Substitutions in a minibinder against an Alteromonas DUF6436 domain

The target was a DUF6436 domain-containing protein from Alteromonas.

Target sequence: MPGWLKWALLSLWALSLLAGMLLYSQRQLTDFDPSLALSQAAASPTFDAAFVELLKDNGVKPGSIVHLQSDAGCYCNQLTAPHKRQLSARLGENYQLKQISLDASPALQNLITAFPAVAIVDKQGVLRYLGPYATGYGCFTGATLVDFIARAATATTSPGAIINAQATGCFCQT

Starting minibinder sequence: NPPSPMVKKNLEMIEEYRNIAERALKKVEAAIAKAGEPDKELEDIRDLLKDMILITDIMGEIYKAIFLP

Backbone model:
Amino acid sequence: MPGWLKWALLSLWALSLLAGMLLYSQRQLTDFDPSLALSQAAASPTFDAAFVELLKDNGVKPGSIVHLQSDAGCYCNQLTAPHKRQLSARLGENYQLKQISLDASPALQNLITAFPAVAIVDKQGVLRYLGPYATGYGCFTGATLVDFIARAATATTSPGAIINAQATGCFCQT
Amino acid sequence: NPPSPMVKKNLEMIEEYRNIAERALKKVEAAIAKAGEPDKELEDIRDLLKDMILITDIMGEIYKAIFLP
């Protein structure tokens, strides 16, 4: 058997397995905002204030880490407990964790169609971040957005909330 | 916590590749034993299948290191 044929067969074997795994894994990643509803709403200059009003209607106070979820079973949601603890630790005792079911708020569900999601409302009642906890395969590897979210929440100047609608990752749809 | 459906399926694909190569290796080893004299082509195929199993096992260990730390 010529050496080039042996290497061609080994390469085909390994590449076919890798391709099958990558194609399957890419199909398991989903868009955070597949309908573009959040992206289009977030283009409005009044979005931050309007979204905070929806959060207030659900009992959110200034200084809150808002966990947005659905009651539907989602293994991605099970991975968020460390992310919540890390955010709480970085933002300190003046921030409270609030959990909201998207199933109970049609207005929120029209904008946020994927979960788990997080919103940060700072101590002045201003939206600082809206989006996922992690993107890509980060929910499995531990490469999360928690440090980024915490910095966005505590920056001294904010030209507007960071709306991370264009993410792909481990999300379930409502 | 059990692995996610994505991780579980990918580990199953790796195991299926390993099983395919291992079944083929057993058949080639039986053919070598039955031949009664050295057959270089059968021995080359045996060695290729051993390398296929090895690379599949390496891919499995790398995958687990990334997704099941």

Nothing here was measured, and all structures and effects on binding are computational predictions.

The first design combined Y17F, D47E and F67L. Y17, in the binder's first helix, lay against target W13 and L17 and hydrogen-bonded to target S16 and the L17 backbone. D47 had no steady contact, and F67, in the C-terminal tail, rested on target Y137 and F140. Computed binding went down sharply, leaving the starting design as the incumbent. F17 kept its packing but had no hydroxyl for hydrogen bonding, and L67 no longer reached target Y137. Either loss could have contributed.

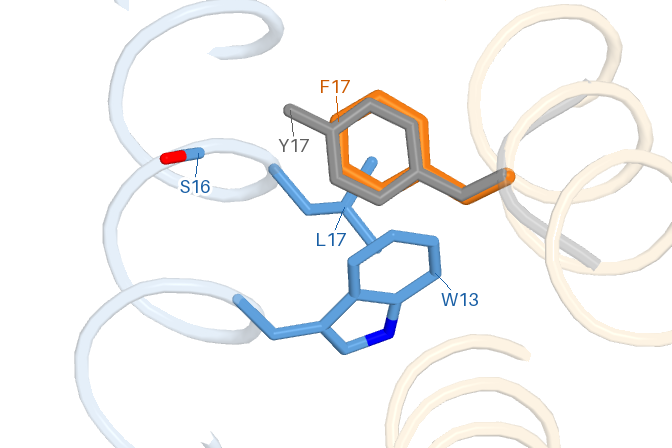
Y17F near target W13, S16 and L17, with the old binder laid onto the new pose; close-ups show the old side chain in gray, the new in orange and target residues in blue. Throughout, dashed lines are the polar contacts of just the one model drawn; the description keeps to bonds found in a majority of the models.

Next came I14V and Y17L. I14 sat a helical turn from Y17 and touched target L17 and M21. The predicted effect was strongly negative. The complex could not be modelled with confidence, so there were no reliable contacts to inspect. Leucine lacks both the ring and the hydroxyl of tyrosine, making it a likelier cause than valine's missing methyl group.

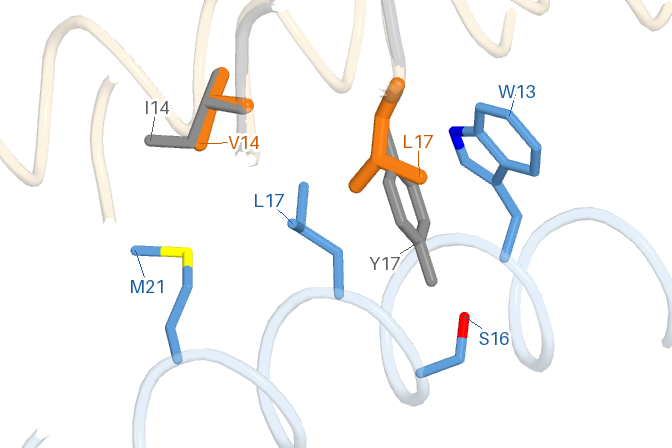
Y17L and I14V near target W13, S16, L17 and M21, with the variant laid onto the earlier pose.

The third design carried N10Q, A35L and T56N. In the first helix, N10 touched target M21 and hydrogen-bonded to target S25, while A35 made no steady contact. T56, in the second helix, hydrogen-bonded to target W13. Predicted affinity was essentially unchanged, and the incumbent stayed. Q10 and N56 preserved those bonds, which may explain the tolerance. The longer Q10 also reached target Y24, F140 and the M21 backbone, but the extra contacts brought no net gain.

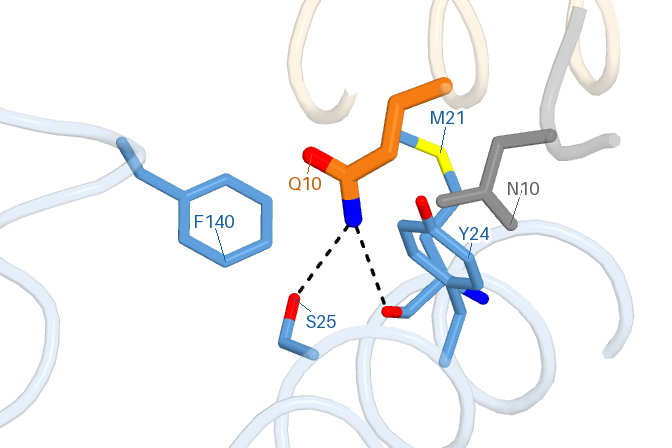
N10Q with target M21, Y24, S25 and F140.

M6E and L48F altered both helices. M6 nestled among target Y24, S25, Q28, Y137 and F140, and L48 lay against target M1, L9 and L10. The pair was predicted to weaken binding. E6 gained a hydrogen bond to target S25 but lost Q28 and Y137, while F48 kept the leucine's partners and added target K6. Placing a carboxylate among aromatic rings probably cost more in shed water than the new bond repaid, though the bulkier F48 may also have fitted poorly.

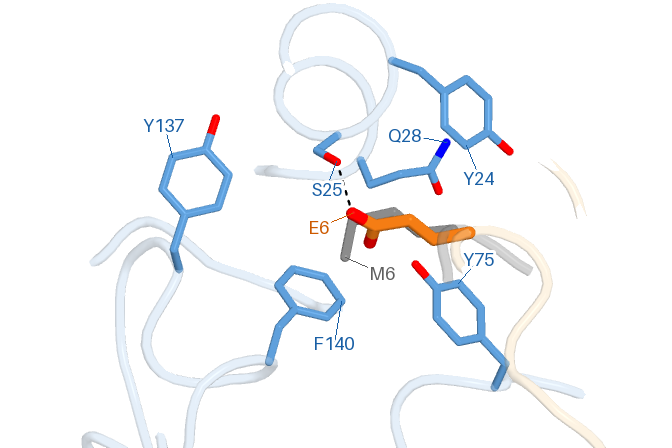
M6E with target Y24, S25, Q28, Y75, Y137 and F140.

N10V came with D44V, at a second-helix position that touched target M1 and hydrogen-bonded to its backbone. Computed binding went down. The valines still touched target M21 and M1 respectively, but their side chains could not hydrogen-bond, and binder I14 slipped off target L17 and M21. These results suggested that at least one of the two positions benefited from a polar group.

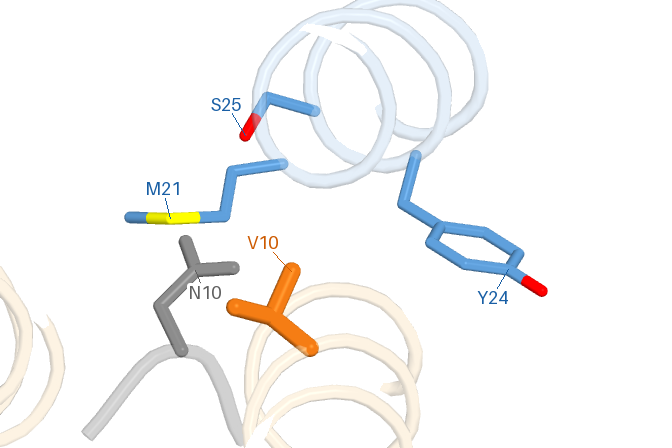
N10V with target M21, Y24 and S25.

The next design contained L48I, Y63W and I66N. Besides the contacts of L48 with target M1, L9 and L10, Y63 rested on target M21 and I66 grazed target T141. Predicted affinity fell. I48 touched target M1 and K6 but lost both leucines, W63 stayed on M21, and N66 had no steady partner. Isoleucine branches closer to the backbone than leucine, so shape may have mattered even though hydrophobicity was preserved.

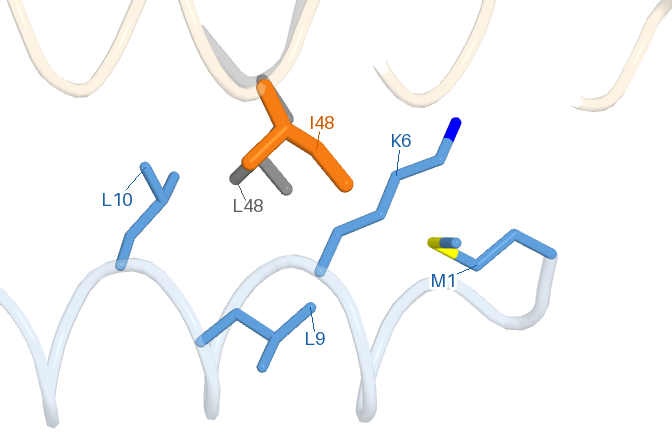
L48I with target M1, K6, L9 and L10.

V7Y and P69V followed. V7 had no steady contact, and P69, the binder's last residue, only brushed target F140. The predicted effect was positive, and this design became the incumbent, carrying both substitutions forward. V69 settled against target Y75, Q78 and F140, and neighbouring L68 met target L79. Both tail residues formed backbone hydrogen bonds with target F140. Replacing proline frees a backbone NH and relaxes the chain's geometry, which plausibly let the tail dock. Y7 made no steady contact, although an indirect contribution could not be excluded.

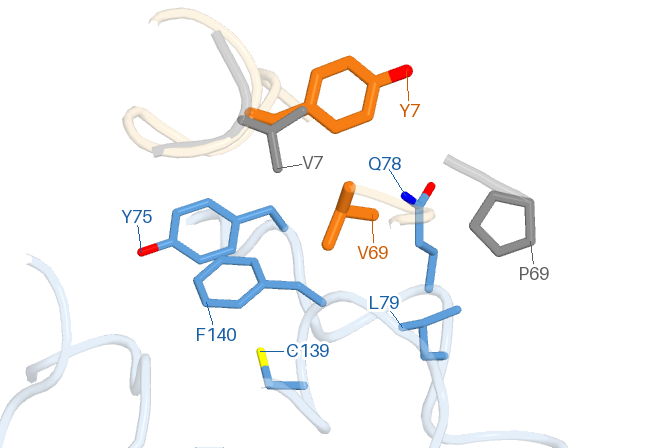
P69V and V7Y, shown with target Y75, Q78, L79, C139 and F140 and the old binder laid onto the new pose.

I14Q, E41V and V69Y were made on this incumbent. I14 touched target L17 and M21, E41 had no steady partner, and V69 held the tail against target Y75, Q78 and F140. Computed binding dropped steeply. Q14 kept only target L17, while Y69 lost all steady contact and binder L68 left target L79. Tyrosine may have been too large for the valine's site, and polar glutamine was probably a poor match for the greasy surface facing position 14.

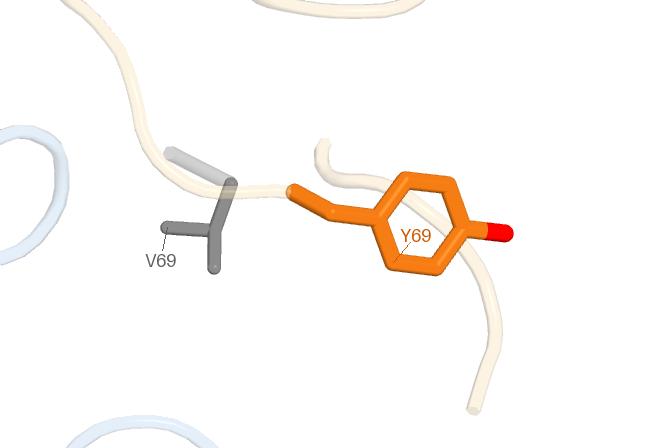
V69Y with the old binder laid onto the new pose and no target residue close enough to draw.

Another design joined Y17F, A21L and L68W. Y17 and A21 both lay against target W13, while L68 touched target L79 and T141 and bonded to the F140 backbone. The combination was predicted to weaken binding greatly, and no dependable pose emerged. Removing the hydroxyl while enlarging two interface side chains offered several possible causes, which could not be separated.

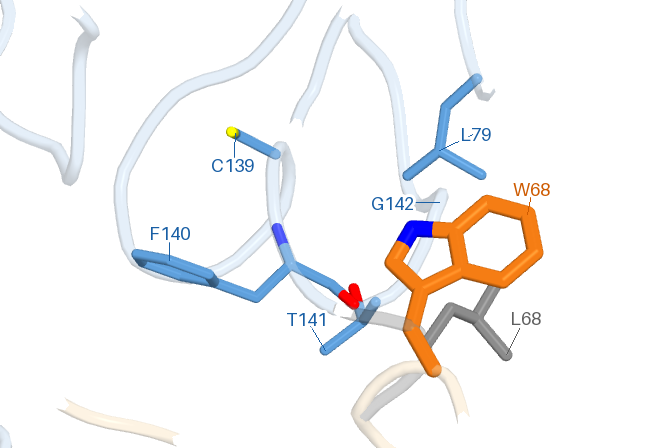
L68W near target L79, C139, F140, T141 and G142, with the variant laid onto the earlier pose.

S4L and F67K changed opposite ends of the binder. S4 touched target Y75 and F140, and F67 lay on target Y137, F140 and T141. Predicted affinity fell a long way. L4 moved to target L79, K67 only skimmed the target, and binder L68 lost its backbone bond to target F140. A flexible, charged lysine was probably a poor replacement for a ring in this aromatic patch, though L4 may also have disturbed it.

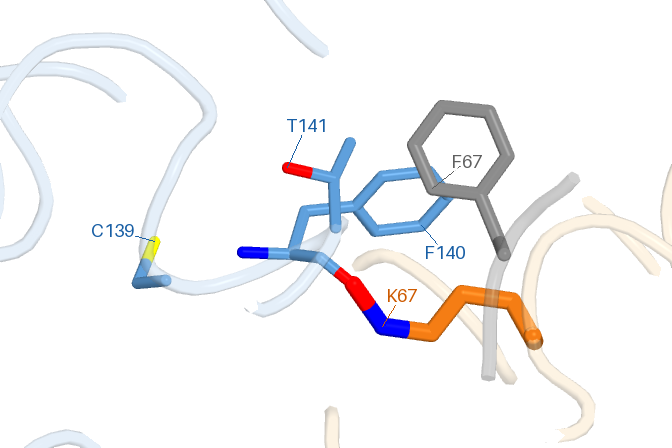
F67K near target C139, F140 and T141, with the old binder laid onto the new pose.

N10R, Y17H and D44E each replaced a hydrogen-bonding residue, with partners that included target S25, S16 and M1 respectively. The predicted effect was large and negative. Yet all those bonds survived, and H17 bonded to the backbone of target W13 in place of L17. Elsewhere, binder M6 and F67 lost target Y137, and binder L68 lost target L79. The contacts gave no clear explanation, but retaining those hydrogen bonds was evidently insufficient.

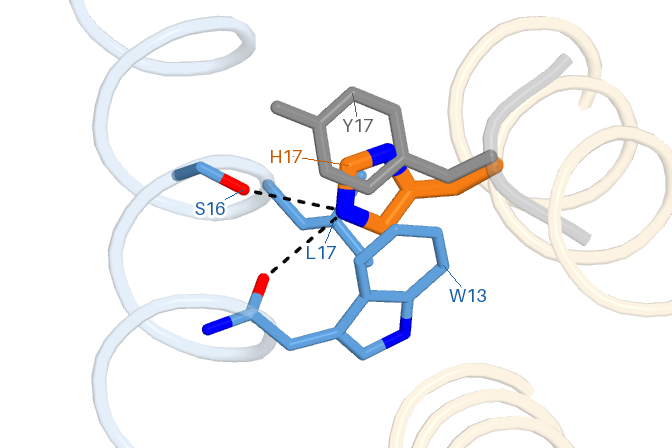
Y17H with target W13, S16 and L17.

In the design with P2A and I20S, the original proline had grazed target Y75 and the isoleucine had leaned on target W13. Computed binding went far down, and the binder could not be placed reliably. Serine would remove hydrophobic cover from the tryptophan, and alanine would loosen the N-terminal loop, but both explanations remained conjecture.

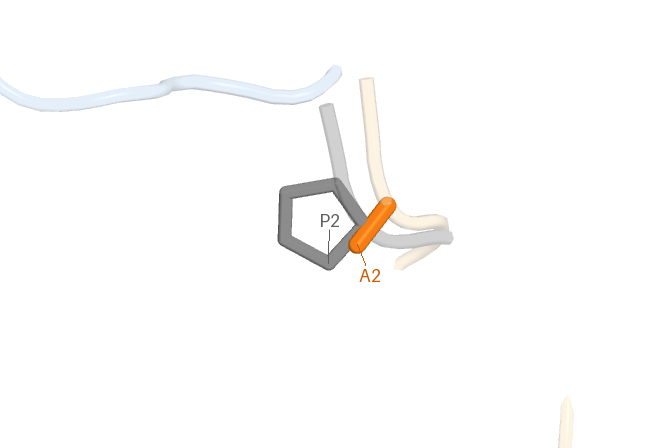
P2A with the variant laid onto the earlier pose and no target residue close enough to draw.

D44N and L68N replaced the aspartate bonded to target M1 and the leucine touching target L79, F140 and T141. Predicted affinity declined markedly. N44 stayed beside target M1 without the hydrogen bond, N68 lost steady contact, and binder V69 lost its backbone bond to target F140. The leucine side chain may have held the tail where its backbone could pair with the target.

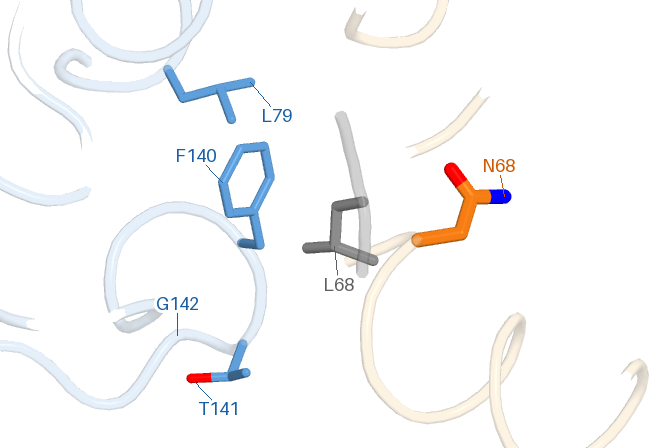
L68N with target L79, F140, T141 and G142.

T56N and L68A then changed the threonine bonded to target W13 and the same tail leucine. They were predicted to weaken binding substantially. A68 made no steady contact, binder V69 again lost its backbone bond, and N56 now only grazed target W13 and L17. Since T56N had been tolerated in an earlier combination, the loss of leucine was the stronger suspect.

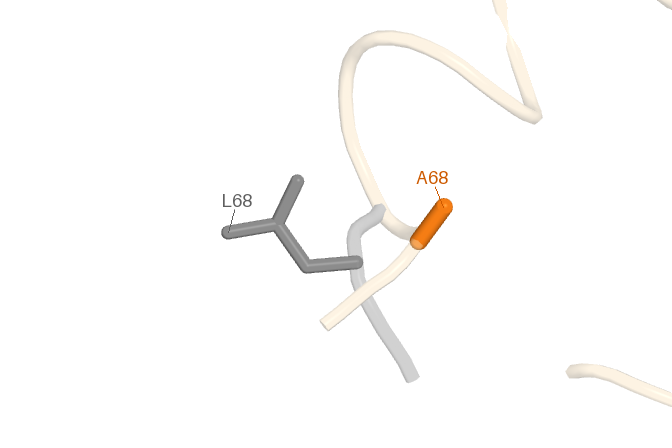
L68A with the old binder laid onto the new pose and no target residue close enough to draw.

N1P, I14V and E41D came next. Neither N1 nor E41 had a steady partner, whereas I14 touched target L17 and M21. Computed binding went up, and all three substitutions passed into the new incumbent. P1 rested on target L79, and the backbones of binder P2 and S4 hydrogen-bonded to target Y75. V14 kept only target M21, and D41 made no steady contact. Proline may have ordered the N-terminus, though its effect was not isolated. The tolerance of V14 here also pointed to Y17L as the trouble in the second design.

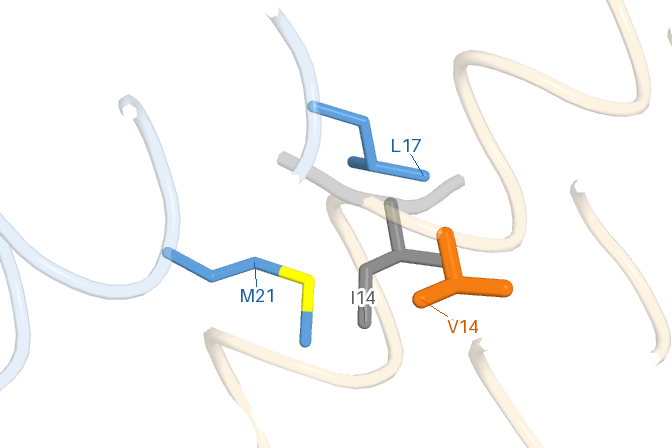
I14V with target L17 and M21.

S4K and I55S were tried on that background. S4 lay against target Y75 and F140, with its backbone bonded to Y75, while I55 only brushed target W13 and A14. The predicted effect was heavily negative. K4 had no steady contact, S55 barely met the target, and binder P2 and L68 lost their backbone bonds. As with leucine earlier, a larger residue at position 4 may have crowded the site shared by the binder's two ends.

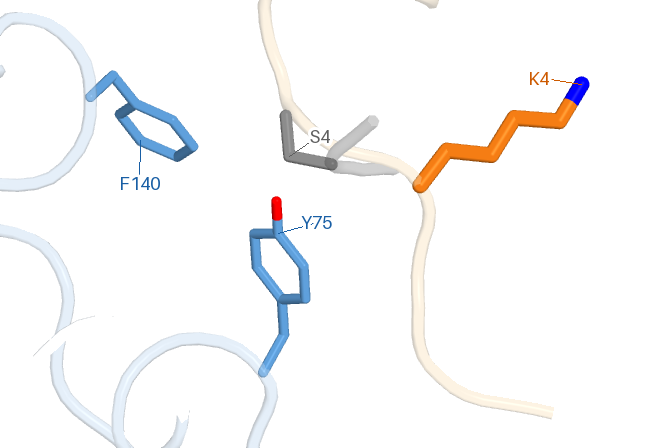
S4K with target Y75 and F140.

N10H and Y17Q replaced the asparagine at target M21 and S25 and the tyrosine at target W13, S16 and L17. Predicted affinity fell sharply, and the incumbent stood. H10 and Q17 kept the hydrogen bonds to target S25 and S16, but binder M6 lost target Y24 and binder F67 lost target Y137. Every design that replaced Y17 had fared poorly, suggesting that its large ring and hydroxyl worked together, although it was never changed alone.

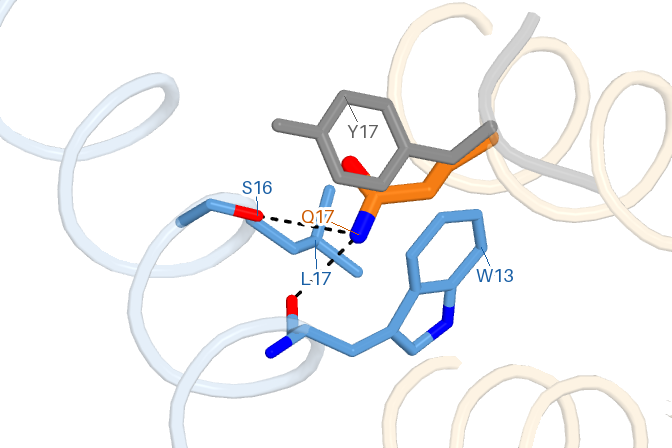
Y17Q with target W13, S16 and L17.

The best design overall carried N1P, V7Y, I14V, E41D and P69V. Its predicted binding was far stronger than the starting design's, and its interface was modelled with confidence.

Final sequence: PPPSPMYKKNLEMVEEYRNIAERALKKVEAAIAKAGEPDKDLEDIRDLLKDMILITDIMGEIYKAIFLV

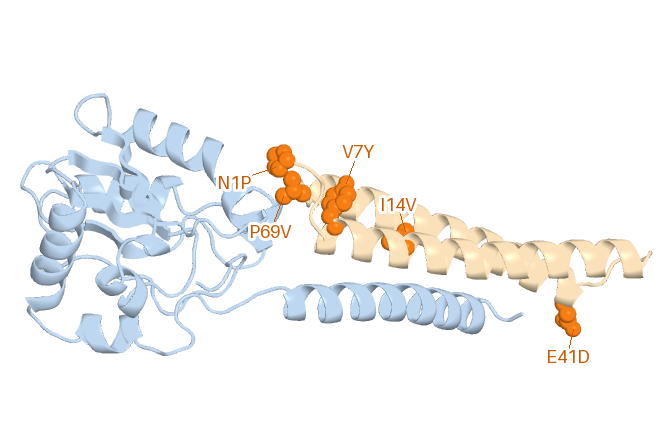
The whole final complex, with the target in pale blue, the binder in pale orange and side chains that differ from the start as orange spheres.

The predictions favored a largely hydrophobic binder face along the target helix bearing L9, L10, W13, L17 and M21. Tyrosine at binder position 17 was central, accompanied by I20, L48, M52, M59 and a compact aliphatic residue at 14. Polar partners completed the fit, with an amide at 10 for target S25, D44 for the target M1 backbone, D51 for target K6 and T56 for target W13.

Around target Y75, L79, Y137 and F140, the predictions favored proline at binder position 1, a small serine at 4, methionine at 6 and a tail of F67, L68 and V69 able to pair with the F140 backbone. They argued against replacing Y17 or L68, putting charge at 6 or 67, and adding bulk at 4 or 69. Because substitutions always came in groups, each of these preferences remained an inference.